# A Nanobody on a Greasy Strand with a Charged Rim: A Case Study in Recognition

The target, a DUF2283 domain-containing protein from the Parcubacteria group, offers a binder a mixed surface. Oily side chains line its exposed strands, a tight glycine-asparagine turn interrupts them, and positive charges stand nearby. A binder must cover the oily part without stranding polar groups, and still satisfy the rim.

Target sequence: MKRKFLKISYEPEADVLRIEMRRGKLYDTIELGNFIIHLDKNLKPLYMEILKAKDFLLKTNQSVLRQIKEPVAVL

Starting nanobody sequence: QVQLQESGGGLVQAGGSLRLSCVASGRISSDIVSVWFRQAPGKERKFVAAILGENIGYAESVKGRFTISRDNAKNTVHLQMNSLKPEDTAVYYCHSIGAFKSVEYWGKGTQVTVSS

The predicted pose of the binder on its target:
């Protein structure tokens, strides 16, 4: 069984970069500009969403871009 | 290993101001989300403010009164609290979340008490 501590995916239709940190039940959400952080009831991060991801990726350094993996399937 | 330490809490009259600081004991990368939470007695922890680079968010109850800022050279996050109200009374916690890394850190909390 492979453990995933960080999963990065991209949703092209919404232009959203999703960074999954752990699985769990959503309790609360923090919005700071184009960044949305989803938390469990113990305020531990579940996943982060970066809106307008193309703009973000154009402005960020190459090391972050190399961590980006397969896009999440859009349905 | 990163440890967070809050300071600047205390007793203040309504309408007054306090400035909280959260100092990291180790190097923190610039892609860390810094968050302030607060917990009033008998209540759940509530979001107050967050900062990631130039991106800032506030809870509706503190907008216009509180200002979050970050001093990367000192590994310090500040929360300037103005026009304080008795309902702002809580233990304030500093929290750090990795934006691209599976890391998180919590401080021990600092008490803020606003008397009427």
């Amino acid at each position: 069984m492979k453990r995933k501590f960080l999963k990065i995916s991209y949703e092209p239709e919404a232009d959203v970069l999703r960074i999954e940190m752990r699985r769990g039940k959503l309790y609360d959400t923090i919005e700071l500009g184009n960044f949305i952080i989803h938390l469990d009831k113990n305020l531990k991060p579940l996943y982060m969403e970066i809106l307008k991801a193309k703009d973000f990726l154009l402005k960020t350094n190459q090391s972050v871009l190399r961590q980006i993996k397969e896009p999440v399937a859009v349905l | 290993q990163v440890q967070l330490q809050e300071s600047g809490g205390g007793l203040v009259q309504a309408g007054g101001s306090l400035r909280l600081s959260c100092v990291a004991s180790g190097r923190i990368s610039s892609d860390i989300v810094s968050v302030w939470f607060r917990q009033a007695p008998g209540k759940e922890r509530k979001f107050v403010a967050a900062i990631l680079g130039e991106n800032i968010g506030y809870a509706e109850s503190v907008k216009g009164r509180f200002t979050i800022s970050r001093d990367n050279a000192k590994n310090t996050v500040h929360l300037q609290m103005n026009s304080l109200k008795p309902e702002d009374t809580a233990v304030y916690y500093c929290h750090s979340i990795g934006a691209f890394k599976s890391v998180e850190y919590w401080g021990k909390g600092t008490q803020v008490t606003v008397s009427s």

Residues are numbered sequentially along each chain. All structures and outcomes here were computed, not measured: any effect on binding is a prediction, and whether any of these designs binds is unknown.

In the starting model, the binder's Val33 and Val35 (CDR1) lay on target Ile37 and Ile30, while Leu52 and Asn55 (CDR2) covered target Phe35, with Asn55 also reaching Leu32. From CDR3, Phe100 entered a pocket formed by target Ile19, Ile50, Phe56 and Val64, and Glu104 formed salt bridges with target Arg22 and Lys44. Framework residues Phe37, Arg45 and Trp106 rested on target Leu43.

## Valine in place of Asn55

This candidate put valine in place of Asn55 in CDR2, and the modelled interaction became weaker. The parent's Asn55 packed against target Leu32 and Phe35, beside the turn at Gly33 and Asn34. Valine is oily but has no amide. Its placement could not be modelled reliably, so the contacts do not explain the loss. The parent was kept.

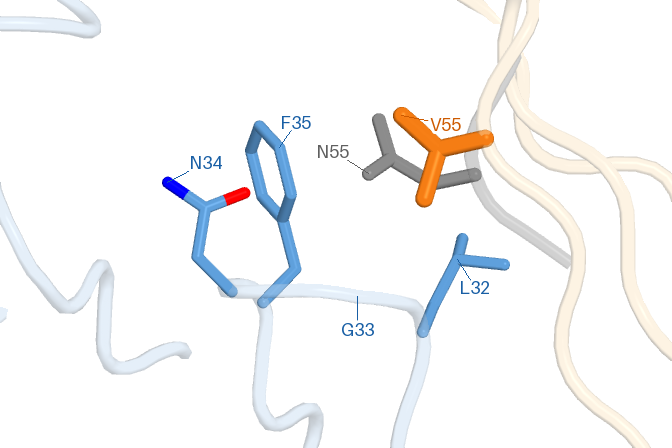
Valine in place of binder Asn55, near target Leu32, Gly33, Asn34 and Phe35; the old side chain is gray, the new one orange and the target's residues blue. Here and below, any dashes link polar atoms that lie close in one sampled model; the text follows the consensus of the predictions, so the two can differ.

## Isoleucine in place of Gly57

Here isoleucine replaced Gly57, at the far end of CDR2, and the candidate was inferior by the score. Gly57 had made only slight contact with target Glu31 and Leu32. The variant's own pose was uncertain. One possible reason is that a bulky, oily side chain gained little beside the charged Glu31. The parent stayed unchanged.

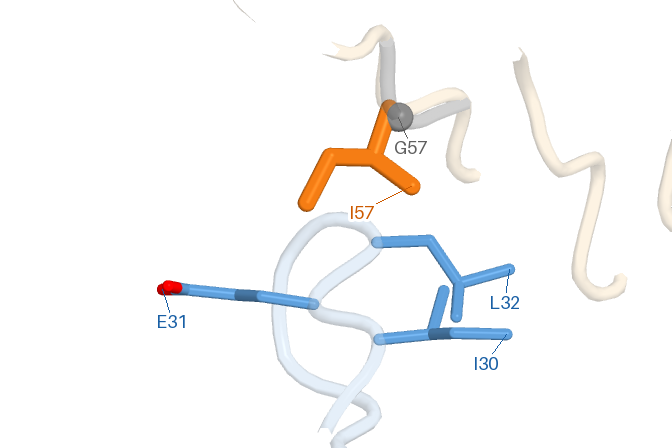
Isoleucine in place of binder Gly57, laid onto the earlier design's pose, near target Ile30, Glu31 and Leu32.

## Aspartate in place of Gly98, with arginine in place of Lys101

Two CDR3 substitutions were made together, and the pair was predicted to boost binding. Both carried forward into a new parent. Asp98 touched target Met21 as lightly as Gly98 had, while residue 101 moved from the edges of target Leu6 and Met21 to that of Gln67. Clearer changes lay elsewhere: the side chain of Asn55 now hydrogen-bonded to the backbone of target Asn34 and packed on Gly33, and Ile97 reached Ile37. Glu104 no longer packed on Lys44. These contacts do not show which substitution mattered.

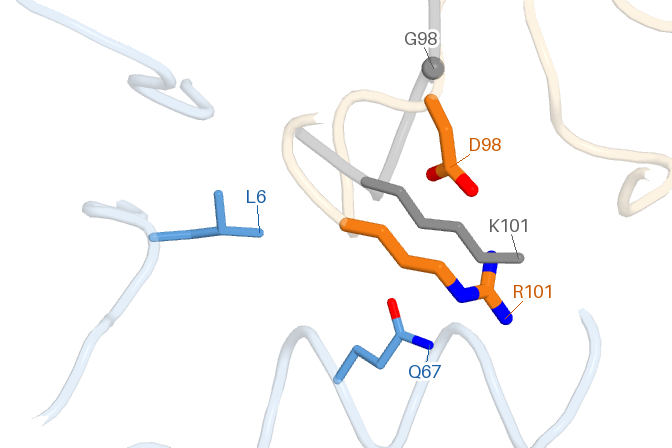
Arginine in place of binder Lys101 and aspartate in place of Gly98, with target Leu6 and Gln67.

## Glutamine in place of Asn55

Glutamine in place of Asn55 kept the amide and lengthened the side chain by one carbon. It was predicted to diminish binding greatly, and the parent was retained. Asn55 had been packing on target Gly33 and Phe35 while hydrogen-bonding to the backbone of Asn34. Glutamine's position was not modelled with confidence; the extra length may have disturbed that arrangement.

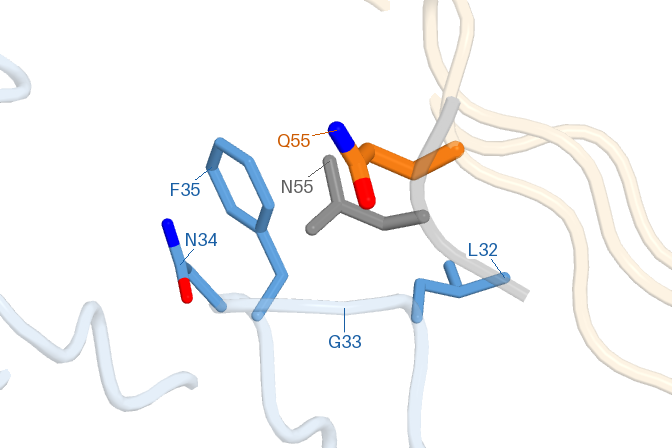
Glutamine in place of binder Asn55, at the target turn formed by Leu32, Gly33, Asn34 and Phe35.

## Isoleucine in place of Leu52, with glutamine in place of Asn55

This candidate paired the same glutamine with isoleucine in place of Leu52, its CDR2 neighbor. The modelled interaction was again weaker than the parent's, so neither substitution was adopted. Ile52 and Gln55 both packed on target Leu32 and Phe35, but the hydrogen bond to Asn34 was gone, as was Ile97's contact with Ile37. Losing that polar link may have outweighed the added oily contact, though the two substitutions cannot be separated here.

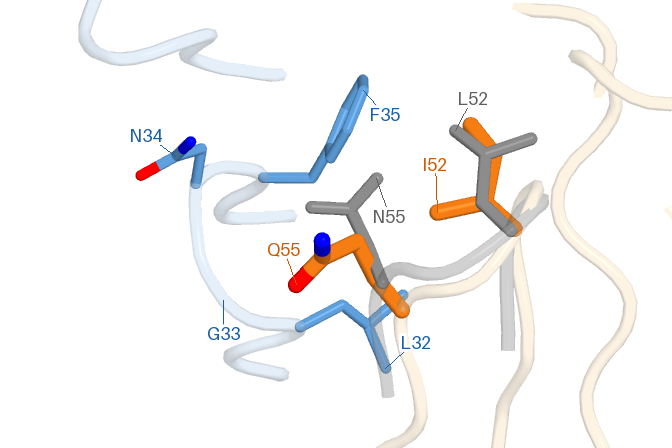
Glutamine in place of binder Asn55 and isoleucine in place of Leu52, near target Leu32, Gly33, Asn34 and Phe35.

## Threonine in place of Ile56

Threonine replaced Ile56 in CDR2, and the score placed the candidate below its parent, which remained in use. Ile56 had only grazed target Leu32 and Gly33. Threonine is smaller and more polar, so it probably offered less to the oily Leu32, although its pose was too uncertain to confirm this.

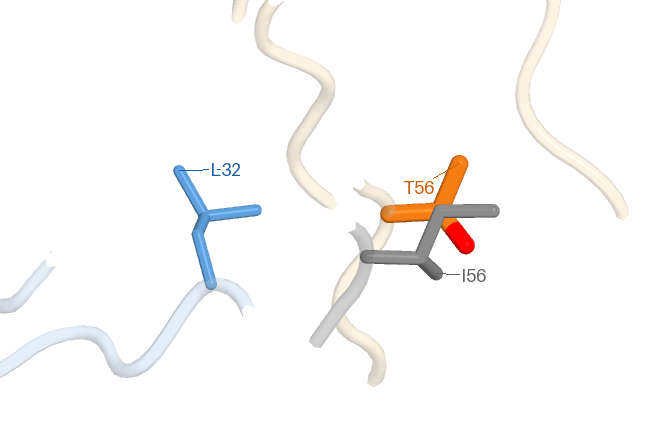
Threonine in place of binder Ile56, beside target Leu32.

## Valine in place of Ile56

With valine in place of Ile56, predicted binding was also diminished, and isoleucine was kept. Valine still brushed target Leu32 but no longer Gly33. Nearby, Asn55 lost its packing on Gly33 and its hydrogen bond to the Asn34 backbone, and Ile97 lost Ile37. Valine is one carbon shorter, which may have loosened this edge of the loop.

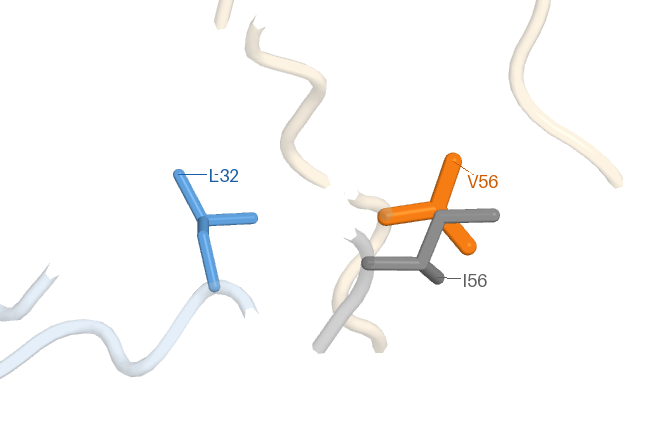
Valine in place of binder Ile56, beside target Leu32.

## Phenylalanine in place of Gly53

Phenylalanine took the place of Gly53 near the tip of CDR2, and the modelled interaction became much stronger. This candidate became the parent. Gly53 had made no lasting contact; Phe53 packed against target Phe35 and Phe56. Arg101 also gained a hydrogen bond to target Gln67, and Phe100 reached Met48. In exchange, Asn55 gave up Gly33, Phe35 and its bond to the Asn34 backbone. The likeliest reason for the gain is the large oily surface that an aromatic ring buries between two others.

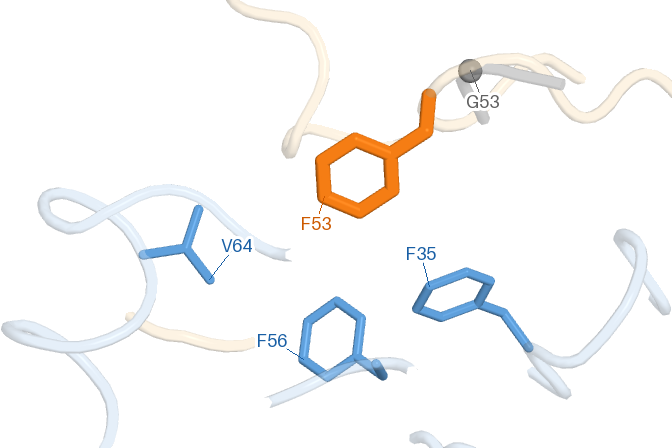
Phenylalanine in place of binder Gly53, among target Phe35, Phe56 and Val64.

## Leucine in place of Phe53

Leucine in place of Phe53 was far inferior by the score, and phenylalanine stayed. Leu53 held on to target Phe56 but lost Phe35. Val35, Ala50 and Phe100 also lost contacts with Ile30, Leu32 and Met48, respectively. Asn55 recovered its contacts at the turn, and Glu54 gained a salt bridge with target Lys59, yet neither made up the difference. Leucine is oily too, so the result suggests that the ring itself mattered.

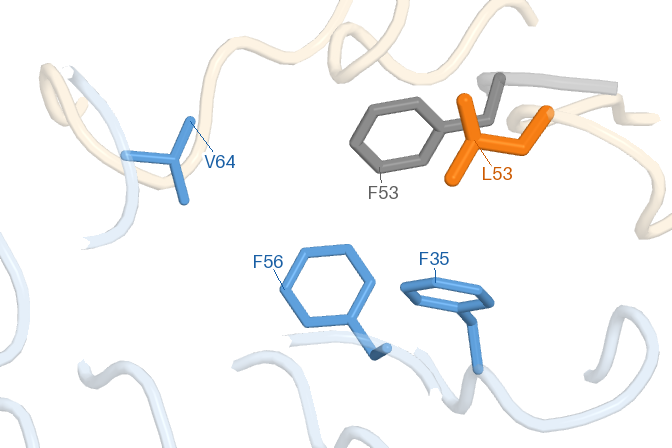
Leucine in place of binder Phe53, with target Phe35, Phe56 and Val64.

## Leucine in place of Arg101

Replacing Arg101 in CDR3 with leucine was predicted to weaken binding, so arginine was retained. Arg101 had packed on target Gln67 and hydrogen-bonded to it; Leu101 made no lasting contact. Phe100 next door also lost Met48, Val64 and Gln67. Leucine cannot form a side-chain hydrogen bond, which probably explains part of the loss.

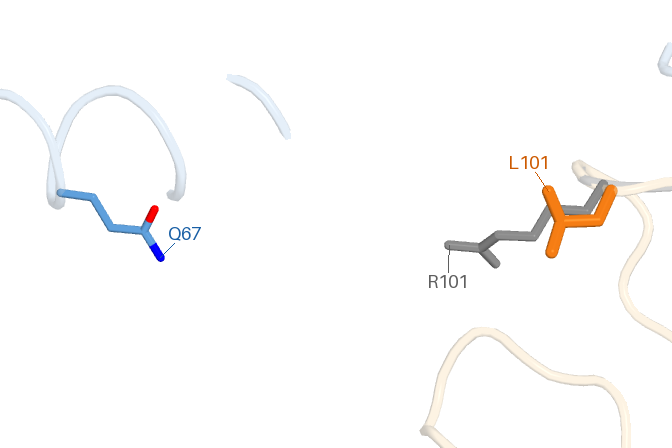
Leucine in place of binder Arg101, facing target Gln67.

## Glutamine in place of Asn55, now beside Phe53

Glutamine again replaced Asn55, this time with phenylalanine at position 53. The candidate was superior by the score and became the parent. Asn55 had been left packing only on target Leu32, whereas Gln55 covered Leu32, Gly33 and Phe35. Phe100 lost Met48. With the bond to Asn34 already gone, the longer side chain probably had less to lose and more surface to gain.

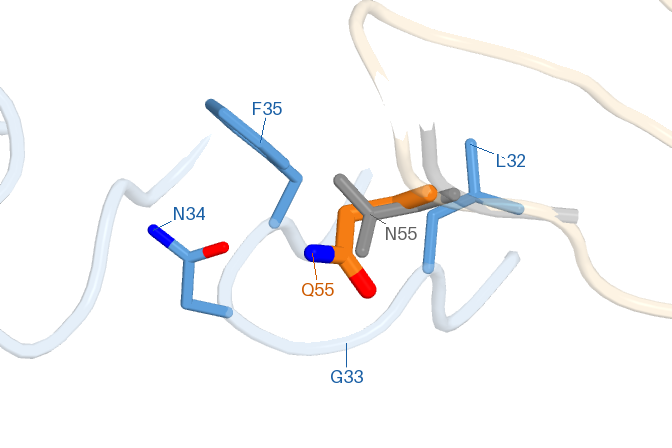
Glutamine in place of binder Asn55, near target Leu32, Gly33, Asn34 and Phe35.

## Isoleucine in place of Asp31, with asparagine in place of Ile51

This candidate joined isoleucine in place of Asp31 (CDR1) to asparagine in place of Ile51 (CDR2). Its modelled interaction was much weaker, and neither substitution was kept. Asp31 had packed on target Val64 and hydrogen-bonded to Gln67; Ile31 kept only the packing. Ser30 picked up a bond to Gln67, but Phe100 lost Val64. Residue 51 barely met Leu32 in either form. The lost aspartate bond may have contributed, but the pair was not tested apart.

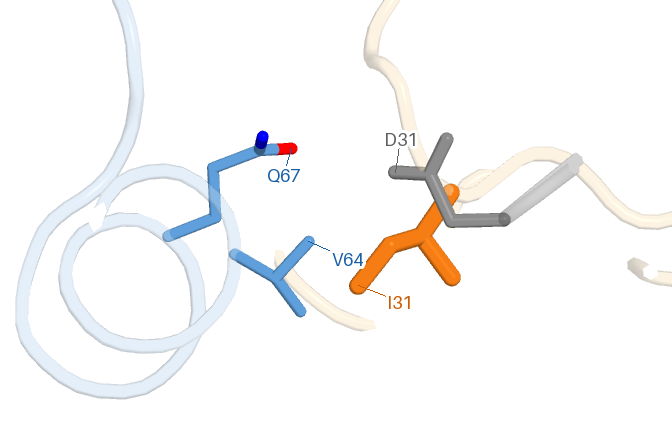
Isoleucine in place of binder Asp31, near target Val64 and Gln67.

## Glutamine in place of Phe53

Glutamine in place of Phe53 was predicted to diminish binding sharply, and the parent stood. Phe53 had packed on target Phe35, Phe56 and Val64; Gln53 kept only Phe56. Val35 lost Ile30. New contacts from Asp31 to Thr60, Ala99 to Ile19 and Phe100 to Phe56 did not compensate. A polar, non-aromatic side chain is probably a poor match for this oily site.

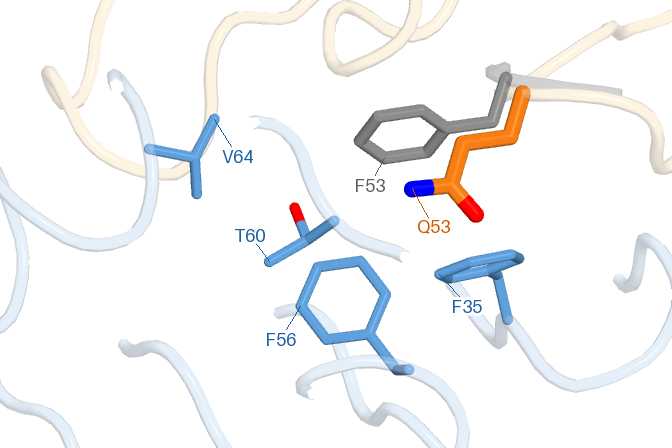
Glutamine in place of binder Phe53, near target Phe35, Phe56, Thr60 and Val64.

## Leucine in place of Ile97, with serine in place of Ala99

Two CDR3 substitutions, leucine for Ile97 and serine for Ala99, gave a candidate far below the parent by the score, and both were dropped. Ile97 had packed on target Met21 and Pro45. Ala99 had packed on Met21 and Met48, with its backbone hydrogen-bonded to Lys7. Neither new residue was placed reliably, so the cause and each one's share remain open.

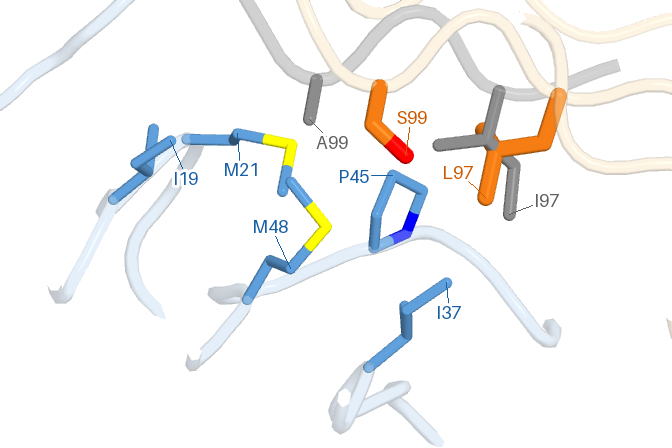
Serine in place of binder Ala99 and leucine in place of Ile97, near target Ile19, Met21, Ile37, Pro45 and Met48.

## Aspartate in place of Leu52

Aspartate replaced Leu52 in CDR2, and the predicted interaction weakened greatly; leucine was kept. Leu52 had packed on target Phe35. Although the new pose was uncertain, a negative charge facing an oily ring is a likely reason for the loss.

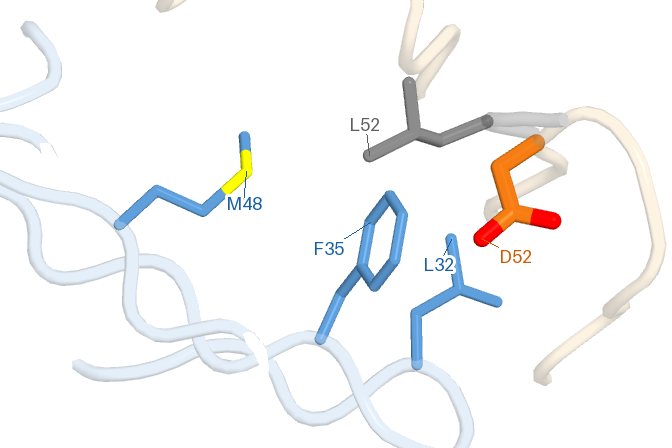
Aspartate in place of binder Leu52, near target Leu32, Phe35 and Met48.

## Phenylalanine in place of Ile56

Phenylalanine in place of Ile56 left predicted binding essentially level, so the parent was not replaced. Phe56 of the binder only grazed target Leu32 and Gly33. Leu52 gained packing on Leu32, Gln55 a side-chain bond to the Asn34 backbone, and Phe100 a backbone bond to Lys7, while Gln55 lost Leu32. The extra bulk was apparently tolerated at this edge, without clear benefit.

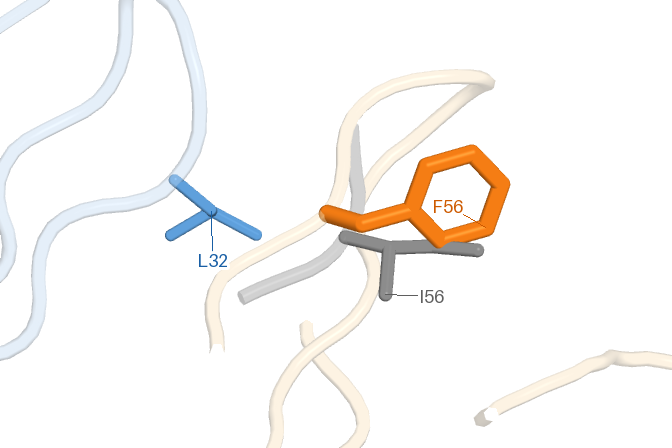
Phenylalanine in place of binder Ile56, beside target Leu32.

## The resulting design

The best design overall was the parent carrying Phe53, Gln55, Asp98 and Arg101. It was predicted to bind far better than the starting nanobody, and its interface was modelled with confidence.

Final nanobody sequence: QVQLQESGGGLVQAGGSLRLSCVASGRISSDIVSVWFRQAPGKERKFVAAILFEQIGYAESVKGRFTISRDNAKNTVHLQMNSLKPEDTAVYYCHSIDAFRSVEYWGKGTQVTVSS

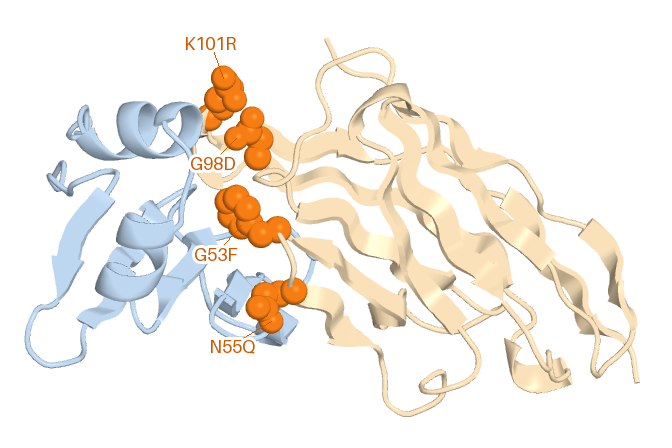
The whole final complex, with the target pale blue, the binder pale orange and the side chains that differ from the start as orange spheres.

## What this target wants from a binder

The predictions favor an oily center. Position 53 needs an aromatic ring against target Phe35, Phe56 and Val64: phenylalanine far outscored glycine, leucine and glutamine. Position 52 should stay oily over Phe35, and aspartate is to be avoided. Phe100, packed among target Ile8, Ile19, Val64 and Ile68, and Val33 and Val35, on Ile37 and Ile30, extend this surface, though none was itself varied.

Around the center, polar groups need partners. Asp31 hydrogen-bonded to target Gln67 and is best kept, though its loss was tested only alongside a change at Ile51. Arginine was favored over leucine at 101, although its bond to Gln67 was not among the final model's lasting contacts. Glu104 paired with target Lys44.

Position 55 depends on its neighbor: asparagine was favored beside Gly53, glutamine beside Phe53. At 56, isoleucine or phenylalanine is favored over the smaller valine and threonine. Gly57 is better left alone than changed to isoleucine. Ile97 and Ala99 are best kept together, since only their joint replacement was tried, and the gain from Asp98 cannot be separated from that of Arg101.